# A nanobody against a NifU N-terminal domain protein

The target was the NIF system FeS cluster assembly NifU N-terminal domain-containing protein from the PVC group of bacteria.

Target sequence, possibly one domain of the protein: MKVRIDEDLFGRMNEPTSSAVLKGICGDEMEFYLVIRDNVIEDIRYYTEGCEDTLACGYAVARMAKGRTVMDALAINPREIIDSQECLSEEGRHCAILAVSTLYRAIADHLLSP

Starting nanobody, numbered sequentially along the chain: QVQLVESGGGLVQAGGSLRLSCAASGSTSGIEIAGWYRQAPGKERELVAAIRLSDGSSYYADSVKGRFTISRDNAKNTVYLQMNSLKPEDTAVYYCAAPDFLSFGLYWGQGTQVTVSS

Here is the predicted structure of the unmutated complex.
């Protein structure tokens, strides 16, 4: 059973502080949108039209990142995502990598914008 | 594996300057961003400055803007923090940090003490 999508974290965001979109090797895309204030990720949204594993990984990353400082969020790694999703296959591993990579890129865009 | 080694800390009078260095060794191809953190006794670790190695774009905490400058020398795999107009509240252990975008490790240096006397 895949983790149920949390509508509070799913979706695109107008006027984020930063955002990123990446395409994984399987063709799925992952989008992240961040509101960052005082070095803290105060709000985060993810969007993907990918498979259930990609949706689950996006949610897991968003949940773990919300409320963290930007550099604490950069400590999130795909193994934590895989462990949180129980029974993720080798295929699900690349979804975790895609989700974490997209978060990292969104944070990088924030650090470079000011 | 990436190893980060800081140097350049020390004791300095208020108003003085120090330059910290962070040298990276090992498999650095996944390192795209490096940053400096500091931690004063009894306080949480805080991000001070960060830099994107590809183009030098940089971030500074409000408390250090205008006084600190982060830079890099990619040929030497080294990131620098120039600290000017130092204040006693800048006293902390300063850490270099870099996330690895390929292996997803967050690497930390050993830290270097900066002490600013009044």
């Amino acid at each position: 059973m895949k983790v149920r999508i949390d509508e509070d974290l799913f979706g695109r965001m107008n006027e984020p502080t930063s955002s990123a979109v990446l395409k994984g090797i399987c063709g799925d895309e992952m989008e992240f949108y961040l509101v960052i204030r005082d070095n803290v990720i105060e709000d985060i949204r993810y969007y993907t039209e990918g498979c259930e594993d990609t949706l689950a990984c996006g949610y897991a990353v968003a949940r773990m990142a919300k409320g963290r400082t930007v550099m604490d969020a950069l400590a999130i790694n795909p193994r934590e995502i895989i462990d949180s999703q129980e029974c993720l296959s080798e295929e699900g591993r690349h979804c975790a990598i895609l989700a974490v990579s997209t978060l990292y890129r969104a944070i990088a865009d924030h650090l470079l914008s000011p | 594996q990436v190893q980060l080694v800081e140097s350049g800390g020390g004791l300095v009078q208020a108003g003085g300057s120090l330059r910290l260095s962070c040298a990276a060794s090992g498999s650095t191809s996944g390192i795209e961003i490096a940053g400096w953190y500091r931690q004063a006794p009894g306080k949480e670790r805080e991000l001070v400055a960060a830099i994107r190695l590809s183009d030098g774009s940089s971030y500074y905490a409000d408390s250090v803007k205008g006084r600190f400058t982060i830079s890099r020398d990619n040929a030497k795999n080294t990131v620098y923090l120039q600290m000017n107009s130092l204040k006693p509240e800048d006293t902390a252990v300063y850490y270099c940090a870099a996330p690895d975008f390929l292996s997803f490790g967050l690497y930390w240096g050993q830290g270097t003490q900066v002490t600013v006397s009044s």

All structures and outcomes described here were computed, and none was tested by experiment.

## Valine in place of Ile51

The first mutant carried valine in place of Ile51, a CDR2 residue with no steady hold on the target. The modelled interface was essentially unchanged, and the starting design remained the parent, the design on which further changes were made. Val51 only grazed the target's Leu112, so the missing methylene group probably mattered little.

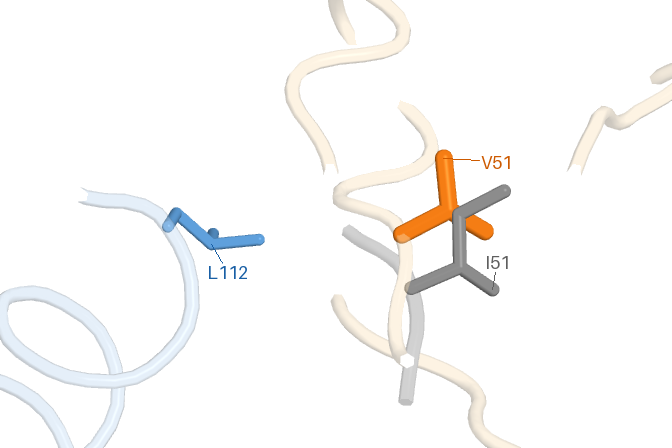
Valine in place of Ile51 near the target's Leu112, with the old side chain gray, the new one orange and target residues blue. Only one of the repeated predictions is pictured each time, with dashes for its possible hydrogen bonds; some don't hold up in repeat predictions, and the text doesn't count them.

## Valine in place of Phe104

In CDR3, valine replaced Phe104, whose ring lay against the target's Asn77, Pro78, Ile97, Val100 and Tyr104. The modelled interface deteriorated. The mutant could not be placed with confidence, perhaps because valine was too short to cover that broad patch.

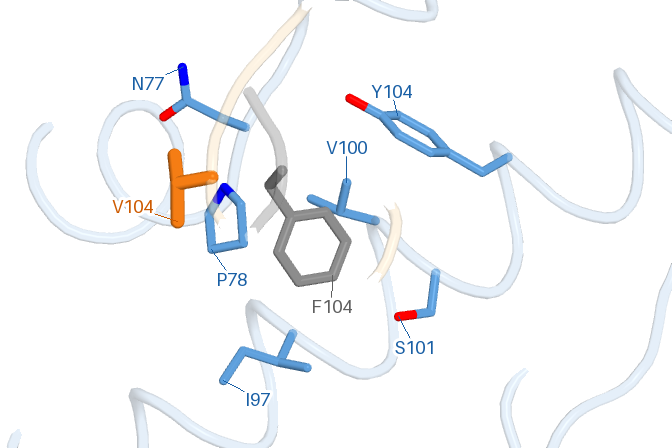
Valine in place of Phe104, overlaid on the parent's pose, with target residues including Pro78, Ile97, Val100 and Tyr104.

## Tryptophan in place of Phe101

Phe101, also in CDR3, rested on the target's Tyr104 and was exchanged for tryptophan. This change made the modelled interface deteriorate, and no reliable pose emerged. Tryptophan preserved the aromatic character, but its larger double ring may not have fitted.

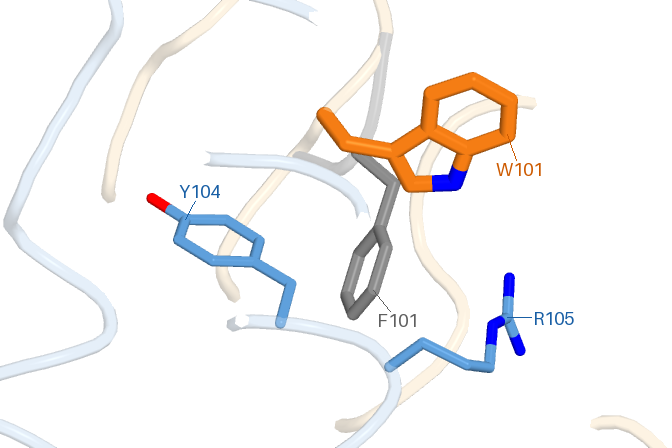
Tryptophan in place of Phe101, overlaid on the parent's pose beside the target's Tyr104 and Arg105.

## Glycine in place of Arg52, valine in place of Leu106

This mutant combined glycine in place of Arg52, which leaned on the target's Leu112 from CDR2, with valine in place of Leu106, which met the target's Ala75 from CDR3. Together they caused the modelled interface to deteriorate. The binder's position became uncertain. Both changes removed packing surface, and either could have been responsible.

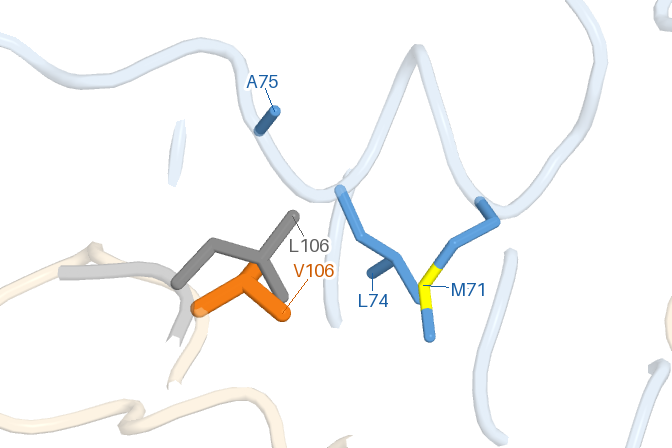
Valine in place of Leu106, with the target's Met71, Leu74 and Ala75.

## Glycine in place of Arg52, tyrosine in place of Ser57

Glycine at position 52 was next paired with tyrosine in place of Ser57. Both original CDR2 residues touched the target's Leu112. The modelled interface deteriorated, leaving no dependable pose. Suspicion fell on the glycine, shared with the previous mutant, although it was never tested alone.

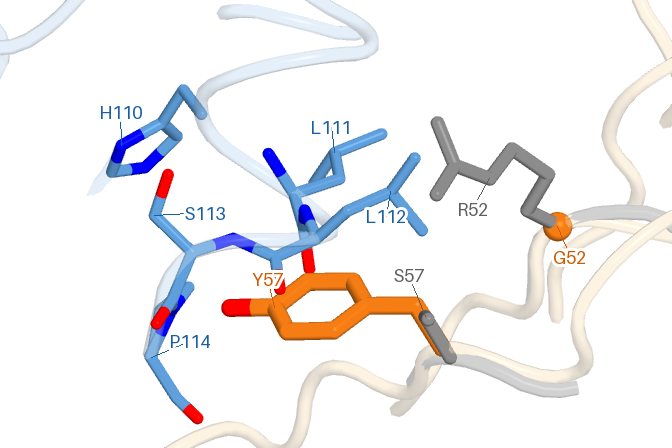
Glycine in place of Arg52 and tyrosine in place of Ser57, overlaid on the parent's pose near target residues His110 to Pro114.

## Threonine in place of Ser58, phenylalanine in place of Leu106

Threonine replaced Ser58, a CDR2 residue that brushed the target's Leu111 and Leu112, and phenylalanine replaced Leu106, the contact with the target's Ala75. The modelled interface improved greatly, and this mutant became the parent.

Thr58 made no lasting contact, whereas Phe106 spread across the target's Met71, Leu74 and Ala75. The binder also shifted. Its Glu32 gave up a salt bridge with the target's Arg105 and settled against Leu112, its Ile33 left Ala108 and gained Met71, and its framework Tyr37 formed a hydrogen bond with Asp72. The binder's Arg52 stopped packing against Leu112. A broad ring on a nonpolar helical surface was a plausible source of the gain, but neither change was tested separately.

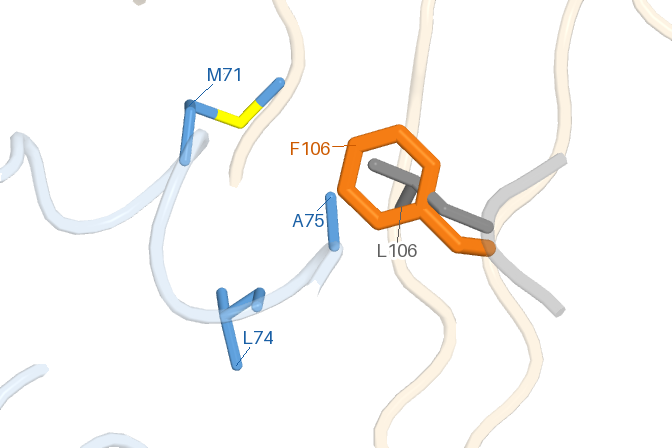
Phenylalanine in place of Leu106, with the target's Met71, Leu74 and Ala75.

## Glycine in place of Ser57, valine in place of Pro99

In the new parent, Ser57 had no steady contact, while Pro99 of CDR3 sat against the target's Met71 and Leu74. With glycine in place of the serine and valine in place of the proline, the modelled interface deteriorated.

Gly57 skimmed the target's Leu112 and Ser113, and Val99 kept Leu74 but lost Met71. As the pose moved, the binder's Glu32 and Leu47 lost contacts, its Phe104 reached the target's Pro78, and its Arg52 regained Leu112 and traded a hydrogen bond to the backbone of Leu111 for one to that of Ala108. Both changes could have loosened their loops, since glycine is flexible and valine lacks proline's restraining ring.

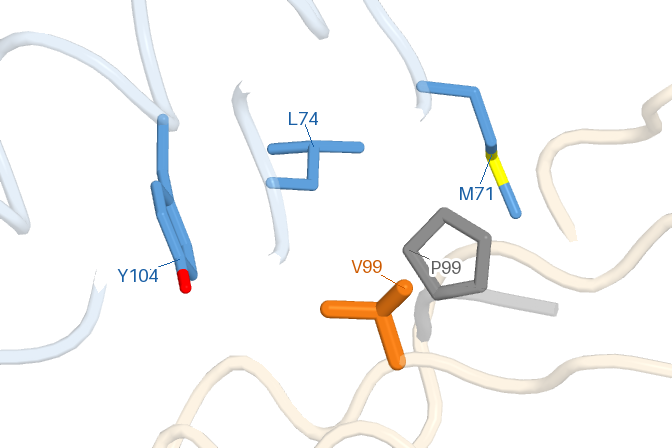
Valine in place of Pro99, with the target's Met71, Leu74 and Tyr104.

## Aspartate in place of Ser29, glycine in place of Ser57

Aspartate in place of Ser29, in CDR1, accompanied glycine in place of Ser57. Neither serine held the target steadily. The pair made the modelled interface deteriorate. The new residues were no more engaged, but the binder's Arg52 lost a hydrogen bond to the backbone of the target's Ser113, possibly through a disturbance of CDR2.

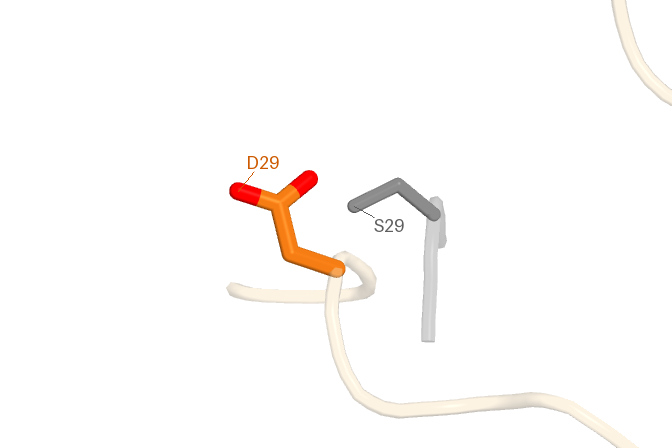
Aspartate in place of Ser29, with no target residue close enough to be drawn.

## Asparagine in place of Ser103

Ser103, a CDR3 residue without a stable target contact, was changed to asparagine. The modelled interface deteriorated sharply. Asn103 was also unengaged, yet the pose shifted: the binder's Phe101 lost the target's Leu111 and its Leu47 lost Thr69, while its Phe104 gained Pro78 and Val100 and its Arg52 gained Leu112. The serine may have mattered for the shape of the loop.

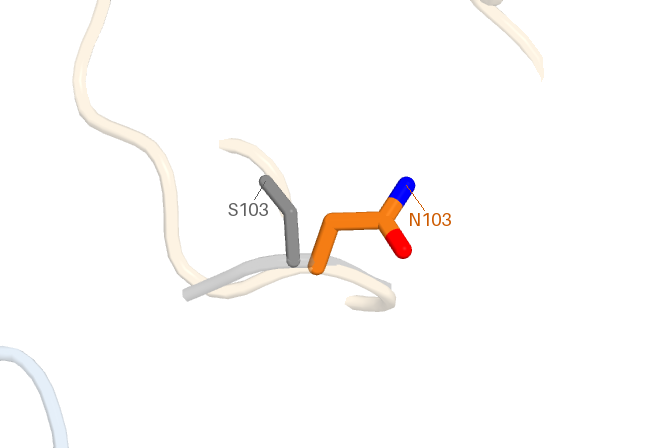
Asparagine in place of Ser103, with the parent overlaid on the mutant's pose and no target residue close enough to be drawn.

## Methionine in place of Arg52

The parent's Arg52 lay against the target's Leu111 and hydrogen-bonded to the backbone of Leu111 and Ser113. When methionine took its place, a large deterioration of the modelled interface followed. Met52 retained the packing against Leu111, without the hydrogen bonds. A wholly nonpolar side chain may have been poorly suited to the exposed backbone at the end of this target helix.

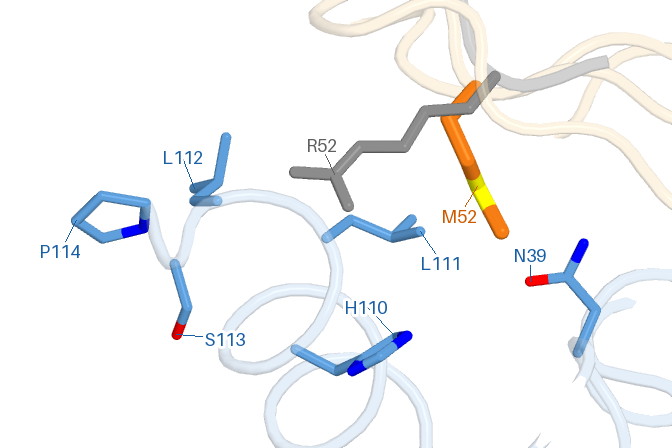
Methionine in place of Arg52, with the target's Asn39 and His110 to Pro114.

## Aspartate in place of Ser29

Aspartate in place of the noncontacting Ser29 was then tested alone. The modelled interface held steady, and the parent was retained. Asp29 stayed clear of the target, although the binder's Phe104 picked up a contact with the target's Arg105. This pointed to Gly57 as the likelier liability in the earlier pairing.

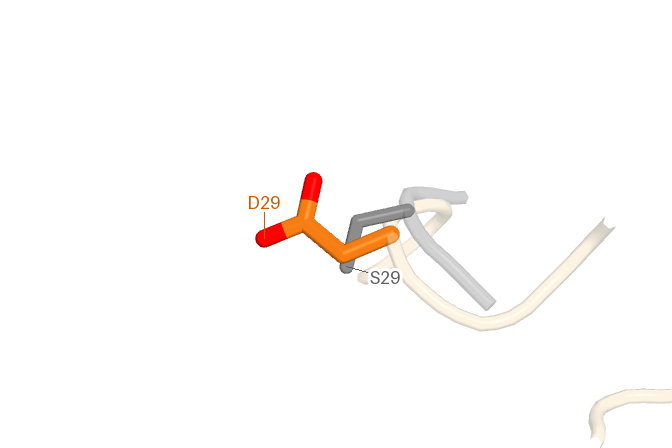
Aspartate in place of Ser29, too far from the target for any of its residues to be drawn.

## Valine in place of Ile33

In CDR1, valine replaced Ile33, which spanned the target's Met71 and Leu111. The modelled interface deteriorated. Val33 touched the same residues, so the contacts did not explain the result, though the shorter side chain may have filled the space less snugly.

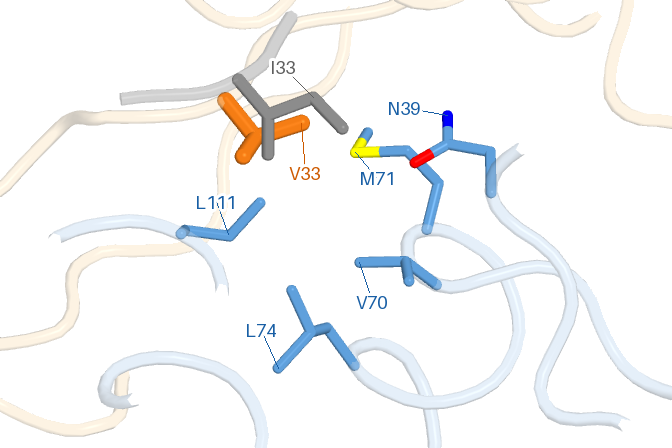
Valine in place of Ile33, with target residues including Met71, Leu74 and Leu111.

## Arginine in place of Gly35

Gly35 of CDR1, in marginal contact with the target's Met71, became arginine. The modelled interface deteriorated severely, and no trustworthy pose was found. There was probably little room for a long, charged side chain beside this nonpolar contact.

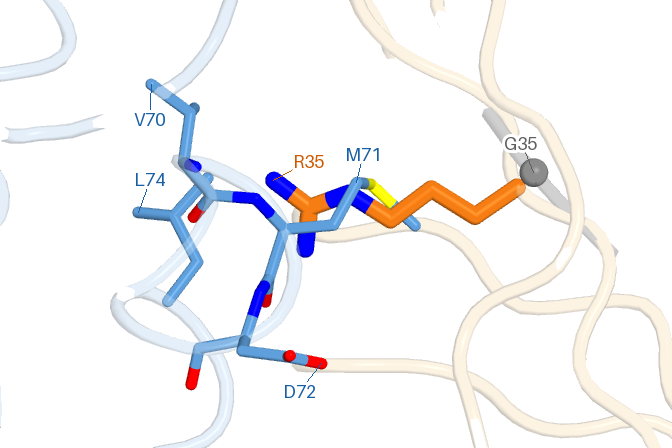
Arginine in place of Gly35, overlaid on the parent's pose near the target's Val70, Met71, Asp72 and Leu74.

## Glutamine in place of Arg52

This mutant had glutamine in place of Arg52, the residue that packed against the target's Leu111 and bonded to the nearby backbone. The modelled interface improved, and the change was carried into a new parent.

Gln52 kept the contact with Leu111, and the binder's Pro99 gained one with the target's Tyr104. Like methionine, glutamine made neither backbone hydrogen bond, so their loss alone could not explain the methionine result. A polar, uncharged tip may have suited this edge of the interface, but the contacts left the difference largely unexplained.

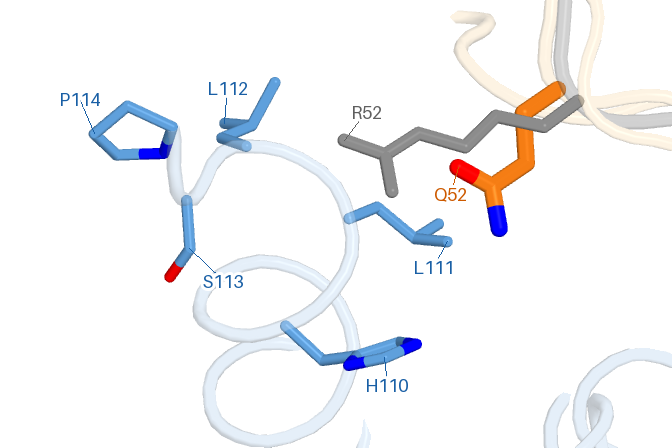
Glutamine in place of Arg52, with target residues His110 to Pro114.

## Histidine in place of Phe101

Histidine was put in place of Phe101, which by now nestled among the target's Leu74, Tyr104, Ile107, Ala108 and Leu111. The deterioration of the modelled interface was large, and the binder had no well-defined position. A smaller, polar ring was probably a poor match for this hydrophobic pocket.

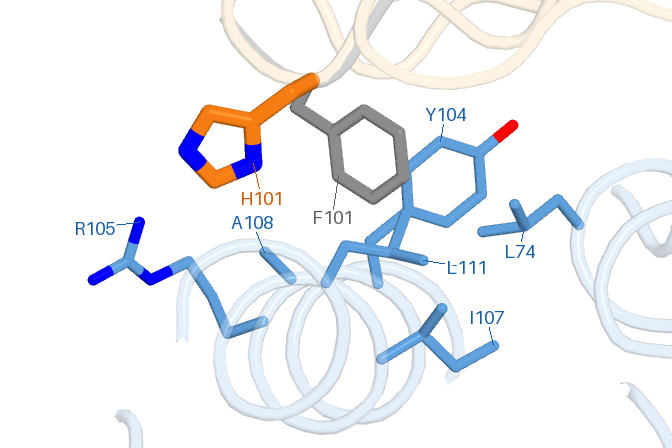
Histidine in place of Phe101, overlaid on the parent's pose among target residues including Leu74, Tyr104, Ile107, Ala108 and Leu111.

## Isoleucine in place of Phe104

Isoleucine replaced the binder's Phe104, which in this parent lay along the target's Ser101, Tyr104 and Arg105. With this change the modelled interface improved, and the mutant became the parent.

Ile104 kept Ser101 and Tyr104 and released Arg105. A compact aliphatic side chain may have sat more comfortably against this helix. Valine had fared poorly here, but it was smaller and had been tested in the starting pose, where the position faced a broader patch.

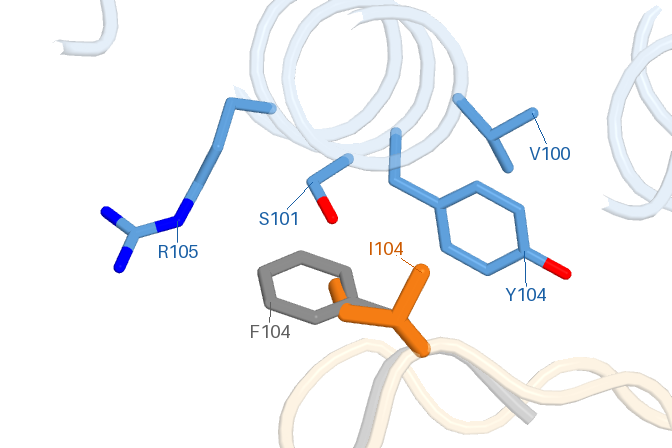
Isoleucine in place of Phe104, with the target's Val100, Ser101, Tyr104 and Arg105.

## Leucine in place of Pro99, glycine in place of Asp100

In CDR3, leucine replaced Pro99, which contacted the target's Met71, Leu74 and Tyr104, and glycine replaced Asp100, which only grazed that tyrosine. The modelled interface deteriorated markedly, with no credible pose. Losing proline and gaining glycine could both have relaxed the loop that presented Phe101, but their effects could not be separated.

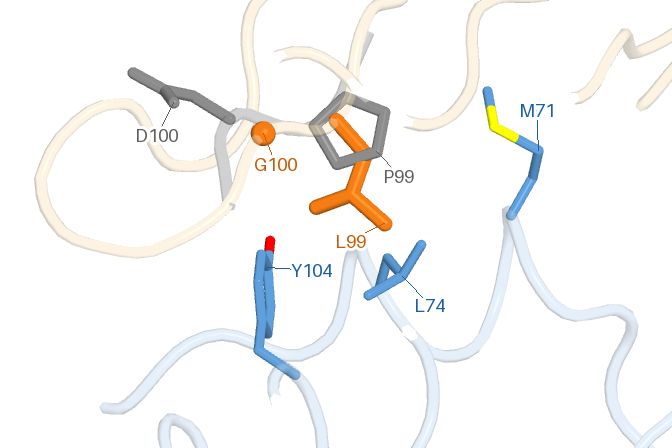
Leucine in place of Pro99 and glycine in place of Asp100, overlaid on the parent's pose by the target's Met71, Leu74 and Tyr104.

## What the predictions favored

The best design carried glutamine in place of Arg52, threonine in place of Ser58, isoleucine in place of Phe104 and phenylalanine in place of Leu106. Its modelled interface was greatly improved over the starting one and was predicted with confidence.

Final sequence: QVQLVESGGGLVQAGGSLRLSCAASGSTSGIEIAGWYRQAPGKERELVAAIQLSDGSTYYADSVKGRFTISRDNAKNTVYLQMNSLKPEDTAVYYCAAPDFLSIGFYWGQGTQVTVSS

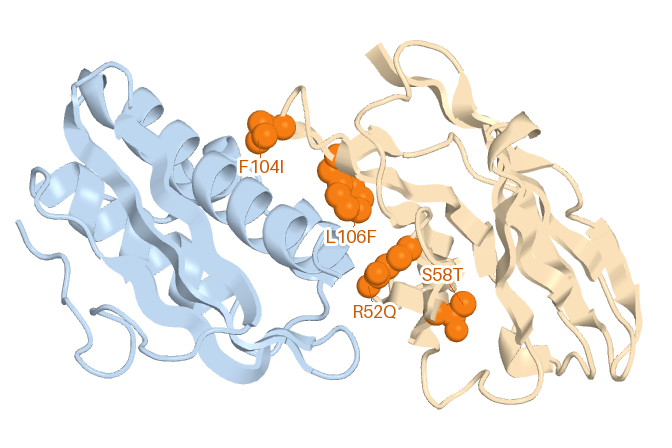
The final complex, with the target pale blue, the binder pale orange and the side chains that differ from the start as orange spheres.

The predictions favored close nonpolar packing on the target's helices, around Met71, Leu74, Ala75, Tyr104, Ala108 and Leu111. CDR3 supplied much of it. Phenylalanine was preferred at binder position 101, and Phe106 covered Met71, Leu74 and Ala75, although it arrived together with Thr58. Pro99 sat between the helices, isoleucine suited position 104 in the shifted pose, and the backbone of Gly105 hydrogen-bonded to the target's Tyr104.

Outside CDR3, the models preferred the full length of Ile33 and a neutral, polar glutamine at position 52, both against the target's Leu111, with the binder's Glu32 resting on Leu112. The binder's Tyr37 and Leu47 added packing on Met71, its Tyr37 bonded to Asp72, and its Tyr59 met the target's loop residues Asn39 and Thr69.

The predictions argued against a larger or more polar ring at binder position 101, arginine at 35, methionine at 52, asparagine at 103, and valine at 33 or, in the starting pose, at 104. Every mutant that removed Pro99 or introduced glycine at 52, 57 or 100 also did worse, though always with a second change. Val51 and Asp29 were tolerated, but lack of contact did not make a position safe to alter, so the favored course was to preserve the residues likely to shape the loops along with those that met the target.